Interviewer: What is the target, and where does the binder sit?

Designer: It is bacterial uS8, a protein of the small ribosomal subunit. A nanobody is modelled against a mostly helical face, where hydrophobic side chains are bordered by charged ones. All structures and binding effects here are computed, with nothing made or measured.

Interviewer: The target sequence is: MTDPIADMLIRIKNAFQARHKTVVIPASKIKLAIVKILKDEGYIEDFIYHDEKPQGKIEIIFKYDEIKRAFFSRS

The starting nanobody is: EVQLVESGGGLVQAGGSLRLFCAASGFSIADDVFAWLRQAPGKRREWVALIDDDGKTAYADSVKDRFTISRDNAKNTVSLQMNSLKPEDTAIYFCARIHGTSGVLWGQGTQVTVSS

The two are predicted to dock like this:
């Protein structure tokens, strides 16, 4: 699978299913936009953009509840 | 006033096609990322397609190769071409603008119903 968005979503799903507090992914404009949507829709608690070289990072922060569990179980 | 207005929804048979439009007013779309999301009855809103200011696109697996997002900065619109429609594509479709650190601006939605 060479789709970087599918890869990001799989990483987020795996981290959530493993009950991790956070997951860090490489940043891009589209990835950041999707993460903002995920926060706005309540699928994640928050995120932090880290401006790093050579590529920024997005740190995604989870808070576990029944709604977030249901979303990640289906994807 | 800054707003997004969706149009082009309707009733269509399975296997059919439909094109949605998202018209922006009160601002230029040139520097923004846009998304289409959808909400089926009794479900949470889910993302469908995204387009950035450079024209780079991303799609949810469920619609990949069937839906095409595009933008027309001159007309200040974003569109979603939906082909090979399935009953499970039935939903209210929302246009969303993502701009820098601002919150997400949502349209009011347009209904798409795909009959079997």
């Amino acid at each position: 699978m060479t789709d970087p968005i599918a890869d990001m979503l799989i990483r987020i799903k795996n981290a959530f299913q493993a009950r991790h507090k956070t997951v860090v992914i490489p940043a891009s404009k589209i990835k950041l936009a999707i993460v903002k949507i995920l926060k706005d829709e309540g699928y994640i608690e928050d995120f932090i953009y880290h401006d790093e070289k050579p590529q920024g990072k997005i740190e995604i922060i989870f808070k576990y509840d029944e709604i977030k569990r249901a979303f990640f179980s289906r994807s | 006033e800054v707003q997004l207005v969706e149009s082009g929804g309707g009733l269509v048979q399975a296997g059919g096609s439909l094109r949605l439009f998202c018209a922006a007013s009160g601002f230029s779309i040139a520097d923004d990322v846009f998304a289409w999301l959808r909400q089926a009855p009794g479900k949470r809103r889910e993302w469908v397609a995204l387009i950035d200011d450079d024209g780079k696109t991303a799609y949810a697996d469920s619609v990949k190769d069937r839906f095409t997002i595009s933008r027309d900065n001159a007309k200040n619109t974003v569109s979603l071409q939906m082909n090979s429609l399935k009953p499970e594509d039935t939903a209210i479709y929302f246009c969303a603008r993502i701009h820098g650190t601002s919150g997400v601006l949502w349209g009011q939605g347009t209904q798409v119903t795909v009959s079997s």

Numbering runs sequentially along each chain, without an antibody scheme. The first trial is L50H, in the binder's CDR2, where leucine rests against target I34. What happens?

Designer: Computed binding goes down, and the variant has no reliable placement. A polar ring probably suits this hydrophobic spot less well than leucine.

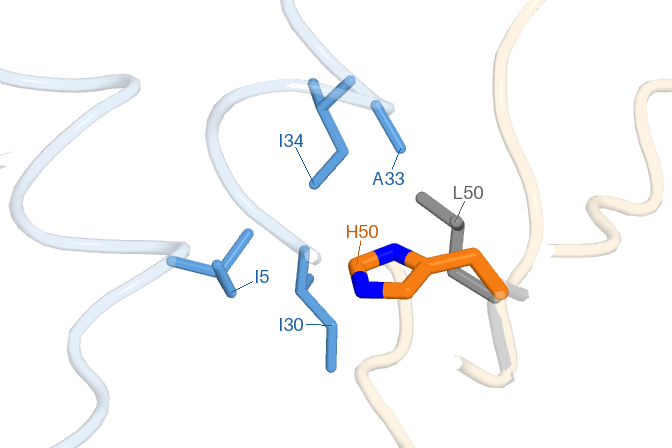
L50H is overlaid on the earlier pose near target I5, I30, A33 and I34, with the old side chain gray, the new one orange and target residues blue. Here and below, any dashes link polar atoms that lie close in one sampled model; the text follows the consensus of the predictions, so the two can differ.

Interviewer: Next is H99R+S102D+V104I in CDR3. H99 grazes target K36, S102 has no steady contact, and V104 grazes target D40.

Designer: The predicted effect is positive, and this becomes the baseline, the design later trials build on. R99 still only grazes K36, but D102 makes a backbone hydrogen bond to it, and I104 lies against target K36, I37 and D40. Elsewhere, binder W47 gains target I37 and L50 gains target A33, while binder W106 loses its hydrogen bond to D40. Fuller packing may help, though no single substitution can take the credit.

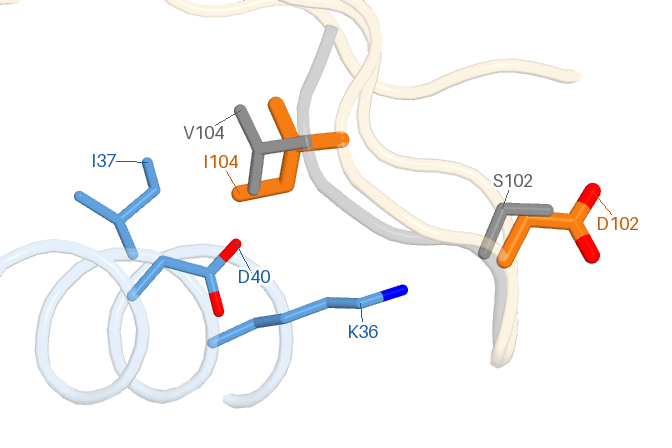
V104I and S102D are shown with target K36, I37 and D40.

Interviewer: What about T57E, at a CDR2 threonine that just brushes target I30?

Designer: Computed binding is about level, so T57 stays. Glutamate also just brushes I30, suggesting a peripheral position.

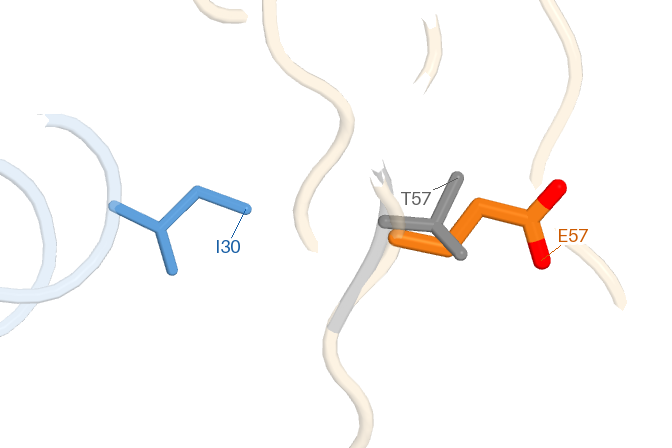
T57E is shown with target I30.

Interviewer: And G103P, where the CDR3 glycine has no lasting target contact?

Designer: It is favored by the calculation and joins the baseline. Proline only skims target K36, so contacts explain little. It may stiffen the loop in a useful shape.

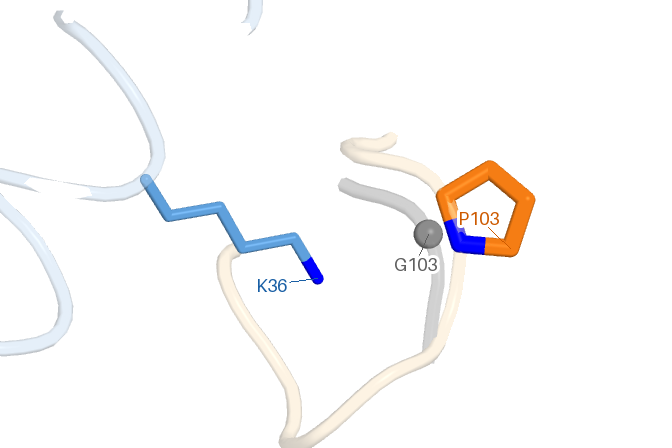
G103P is shown with target K36.

Interviewer: Now S28N+A30K+I98T. The two CDR1 residues make no steady contact, while I98 in CDR3 sits against target A33.

Designer: This is a poorer predicted binder and is dropped. T98 still meets A33, but binder V33 loses target K29 and binder W47 loses target I37. A smaller, more polar residue at 98 might loosen the packing, but that substitution isn't isolated.

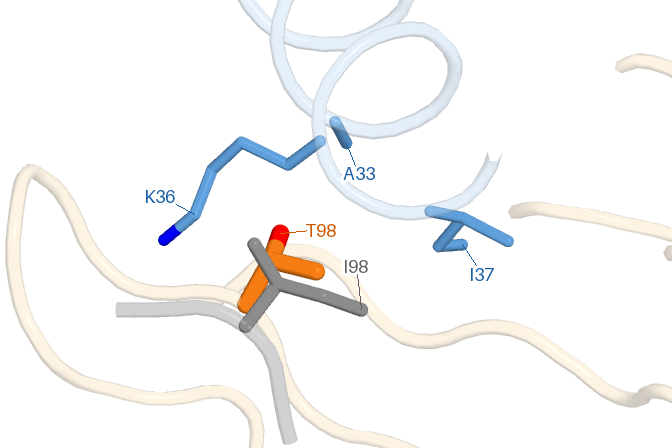
I98T is shown with target A33, K36 and I37.

Interviewer: T101N changes a CDR3 residue in glancing contact with target K36. Does it matter?

Designer: The predicted effect is neutral, and T101 remains. Asparagine, another small polar residue, touches K36 just as lightly.

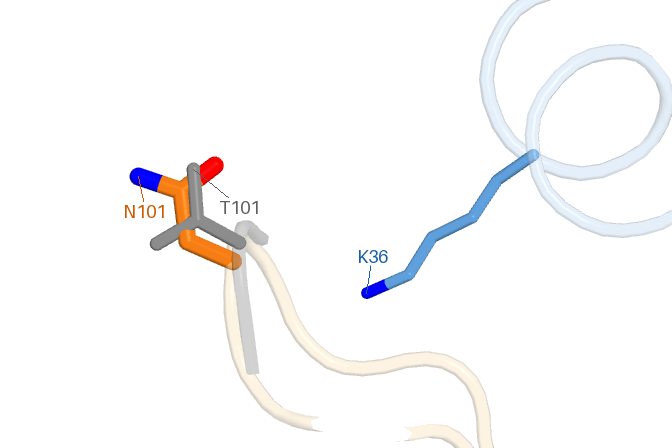
T101N is shown with target K36.

Interviewer: What does A30K do alone, given that this CDR1 alanine has no steady partner on the target?

Designer: Computed binding hardly moves, so alanine stays. Lysine finds no partner either. The earlier triple's loss therefore probably involves S28N, I98T or the combination.

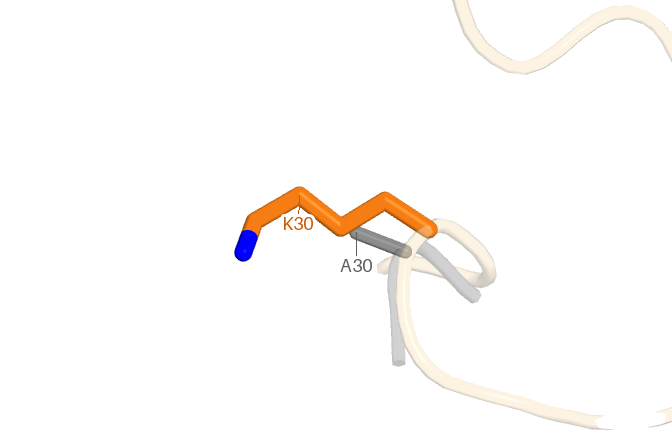
A30K is shown, with no target residue near enough to draw.

Interviewer: A58 in CDR2 nestles against target I5 and I30. How does A58T fare?

Designer: The calculation disfavors it, and the baseline stands. Threonine keeps I5 but loses I30. Its branched, partly polar side chain may fit less neatly against the two isoleucines than a methyl group.

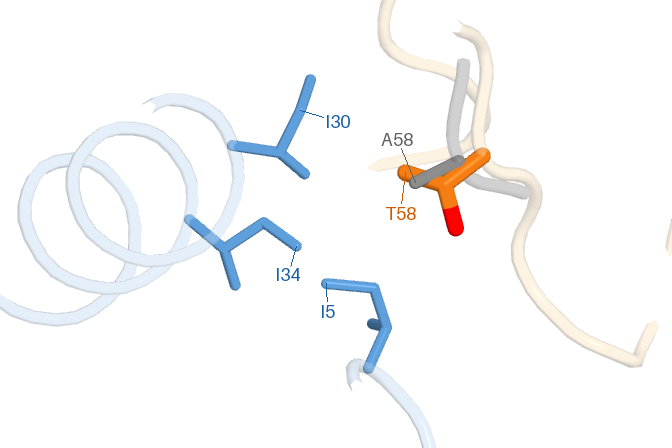
A58T is shown with target I5, I30 and I34.

Interviewer: Then L50D, with the binder's leucine now contacting target A33 and I34.

Designer: Computed binding goes down sharply, so leucine is retained. No dependable pose emerges. The likely cost is putting a charge against nonpolar side chains, which cannot replace the water around it.

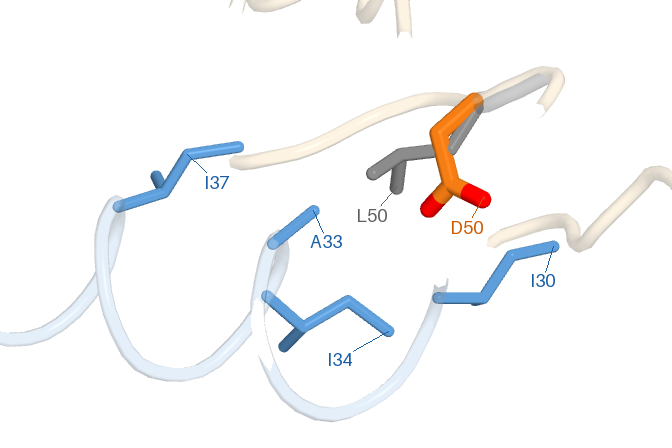
L50D is overlaid on the earlier pose near target I30, A33, I34 and I37.

Interviewer: Next comes T57P+A58L+D102N. T57 brushes target I30, A58 meets target I5 and I30, and D102 has its backbone hydrogen bond to target K36.

Designer: The predicted effect is strongly negative, and none is kept. Without a trustworthy pose, new contacts can't be read. Leucine could crowd position 58, or proline could distort the CDR2 backbone, but the three effects can't be separated.

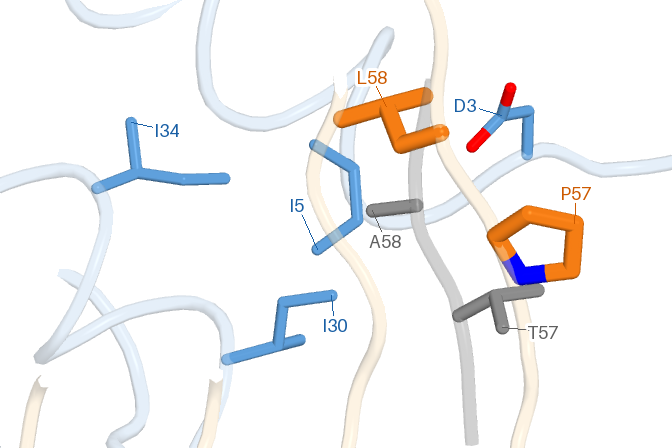
A58L and T57P are shown with target D3, I5, I30 and I34.

Interviewer: What about A58S, at that same alanine against target I5 and I30?

Designer: It is a much poorer predicted binder and is set aside. Serine scarcely reaches I5. Binder L50 and K56 pick up target I30, but L50 loses target A33 and binder W47 loses target I37. Serine is close to alanine in size, so this spot seems to need nonpolar character.

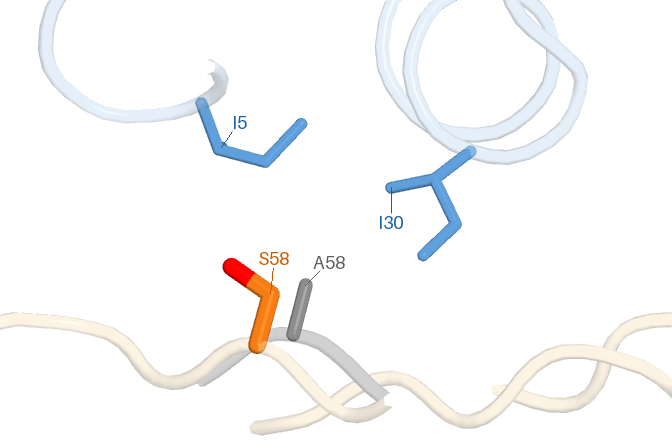
A58S is shown with target I5 and I30.

Interviewer: Now D52F+T57S+I104F. In CDR2, D52 leans on target I30 and T57 brushes it, while I104 in CDR3 covers target K36, I37 and D40.

Designer: The calculation strongly disfavors the set, leaving the baseline unchanged. The variant can't be placed with confidence. Two new aromatic rings may be too bulky for the interface, though the blame can't be assigned.

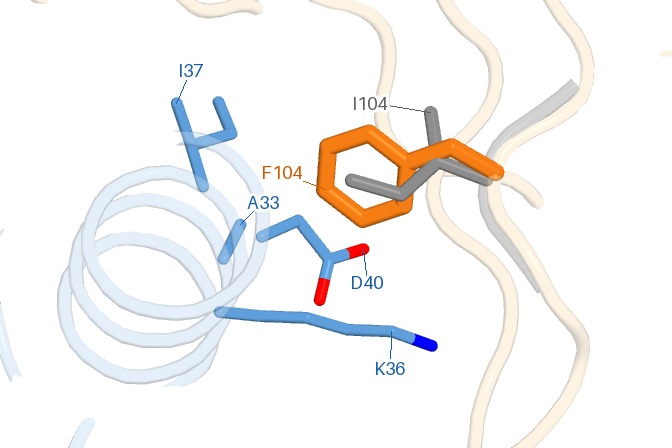
I104F is overlaid on the earlier pose near target A33, K36, I37 and D40.

Interviewer: F34L changes a CDR1 residue with no steady target contact. What follows?

Designer: Computed binding goes up, and L34 enters the baseline. It has no steady contact either, so the contacts offer no explanation. An effect on the nanobody's own packing is possible.

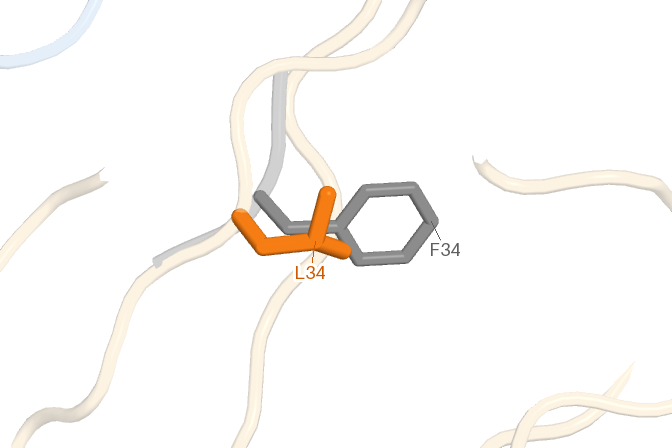
F34L is shown, with no target residue near enough to draw.

Interviewer: And L50Y, replacing the leucine against target A33 and I34?

Designer: That gives a far poorer predicted binder, with no convincing pose, and it is discarded. Taken with histidine and aspartate, it suggests this spot wants a nonpolar side chain shaped like leucine.

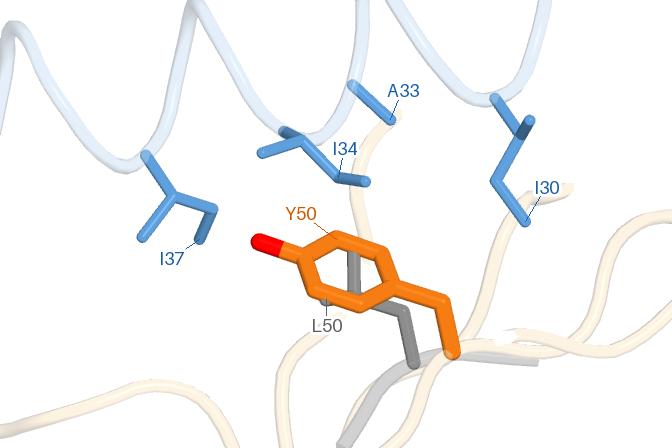
L50Y is shown with target I30, A33, I34 and I37.

Interviewer: In the current baseline, binder A58 rests on target I5 alone. What does A58W do?

Designer: Computed binding drops steeply, so alanine stays. Tryptophan reaches target I5 and I30, but binder L37 and W47 both lose target I37, and binder L50 trades target A33 for I30. The large ring probably makes its contacts by pushing the rest of the interface out of place.

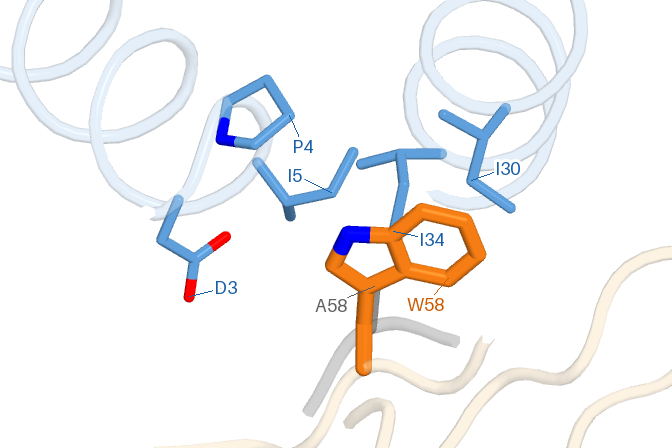
A58W is shown with target D3, P4, I5, I30 and I34.

Interviewer: How about D102E, where the CDR3 aspartate has a backbone hydrogen bond to target K36?

Designer: The calculation has no real preference, and D102 is kept. Glutamate preserves both the bond and the charge, so the extra length seems unimportant.

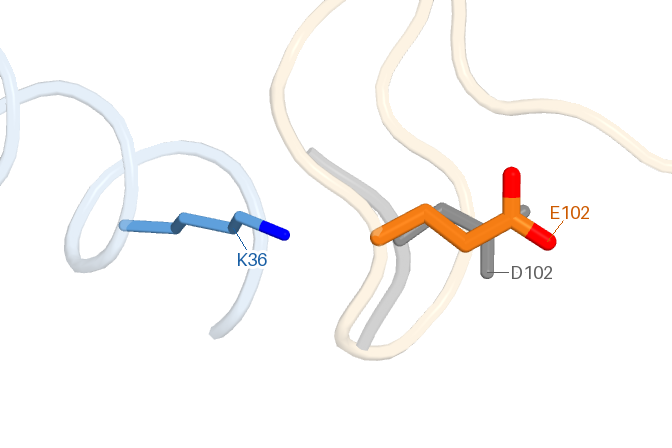
D102E is shown with target K36.

Interviewer: Which design comes out best overall?

Designer: The one carrying F34L+H99R+S102D+G103P+V104I. It is a far better predicted binder than the start, with a moderately confident modelled interface.

Its sequence is: EVQLVESGGGLVQAGGSLRLFCAASGFSIADDVLAWLRQAPGKRREWVALIDDDGKTAYADSVKDRFTISRDNAKNTVSLQMNSLKPEDTAIYFCARIRGTDPILWGQGTQVTVSS

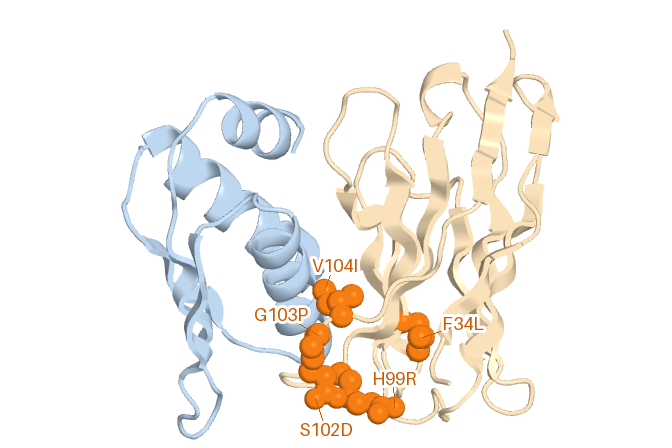
The final complex is shown with the target pale blue, the binder pale orange and the substituted side chains as orange spheres.

Interviewer: So what does this target want from a binder?

Designer: The predictions favor a closely fitted hydrophobic center. Binder V33, L37, W47, L50, A58, I98 and I104 together cover target I5, L9, A33, I34 and I37. Among the residues tried, leucine is preferred at 50 and small, nonpolar alanine at 58.

Around that center, the model pairs opposite charges: binder R45 with target E41, binder D53 with target K29, and binder K64 with target D3, although no trial varies these. Binder R44 hydrogen-bonds to the backbone of target E41 and G42, while binder G100 and D102 make backbone hydrogen bonds to target K36.

The calculations accept either acidic residue at 102, and favor proline at 103 and leucine at 34 despite little direct contact. Isoleucine at 104 is favored as part of a group. They argue against charge or polar rings at 50, and against added polarity or bulk at 58.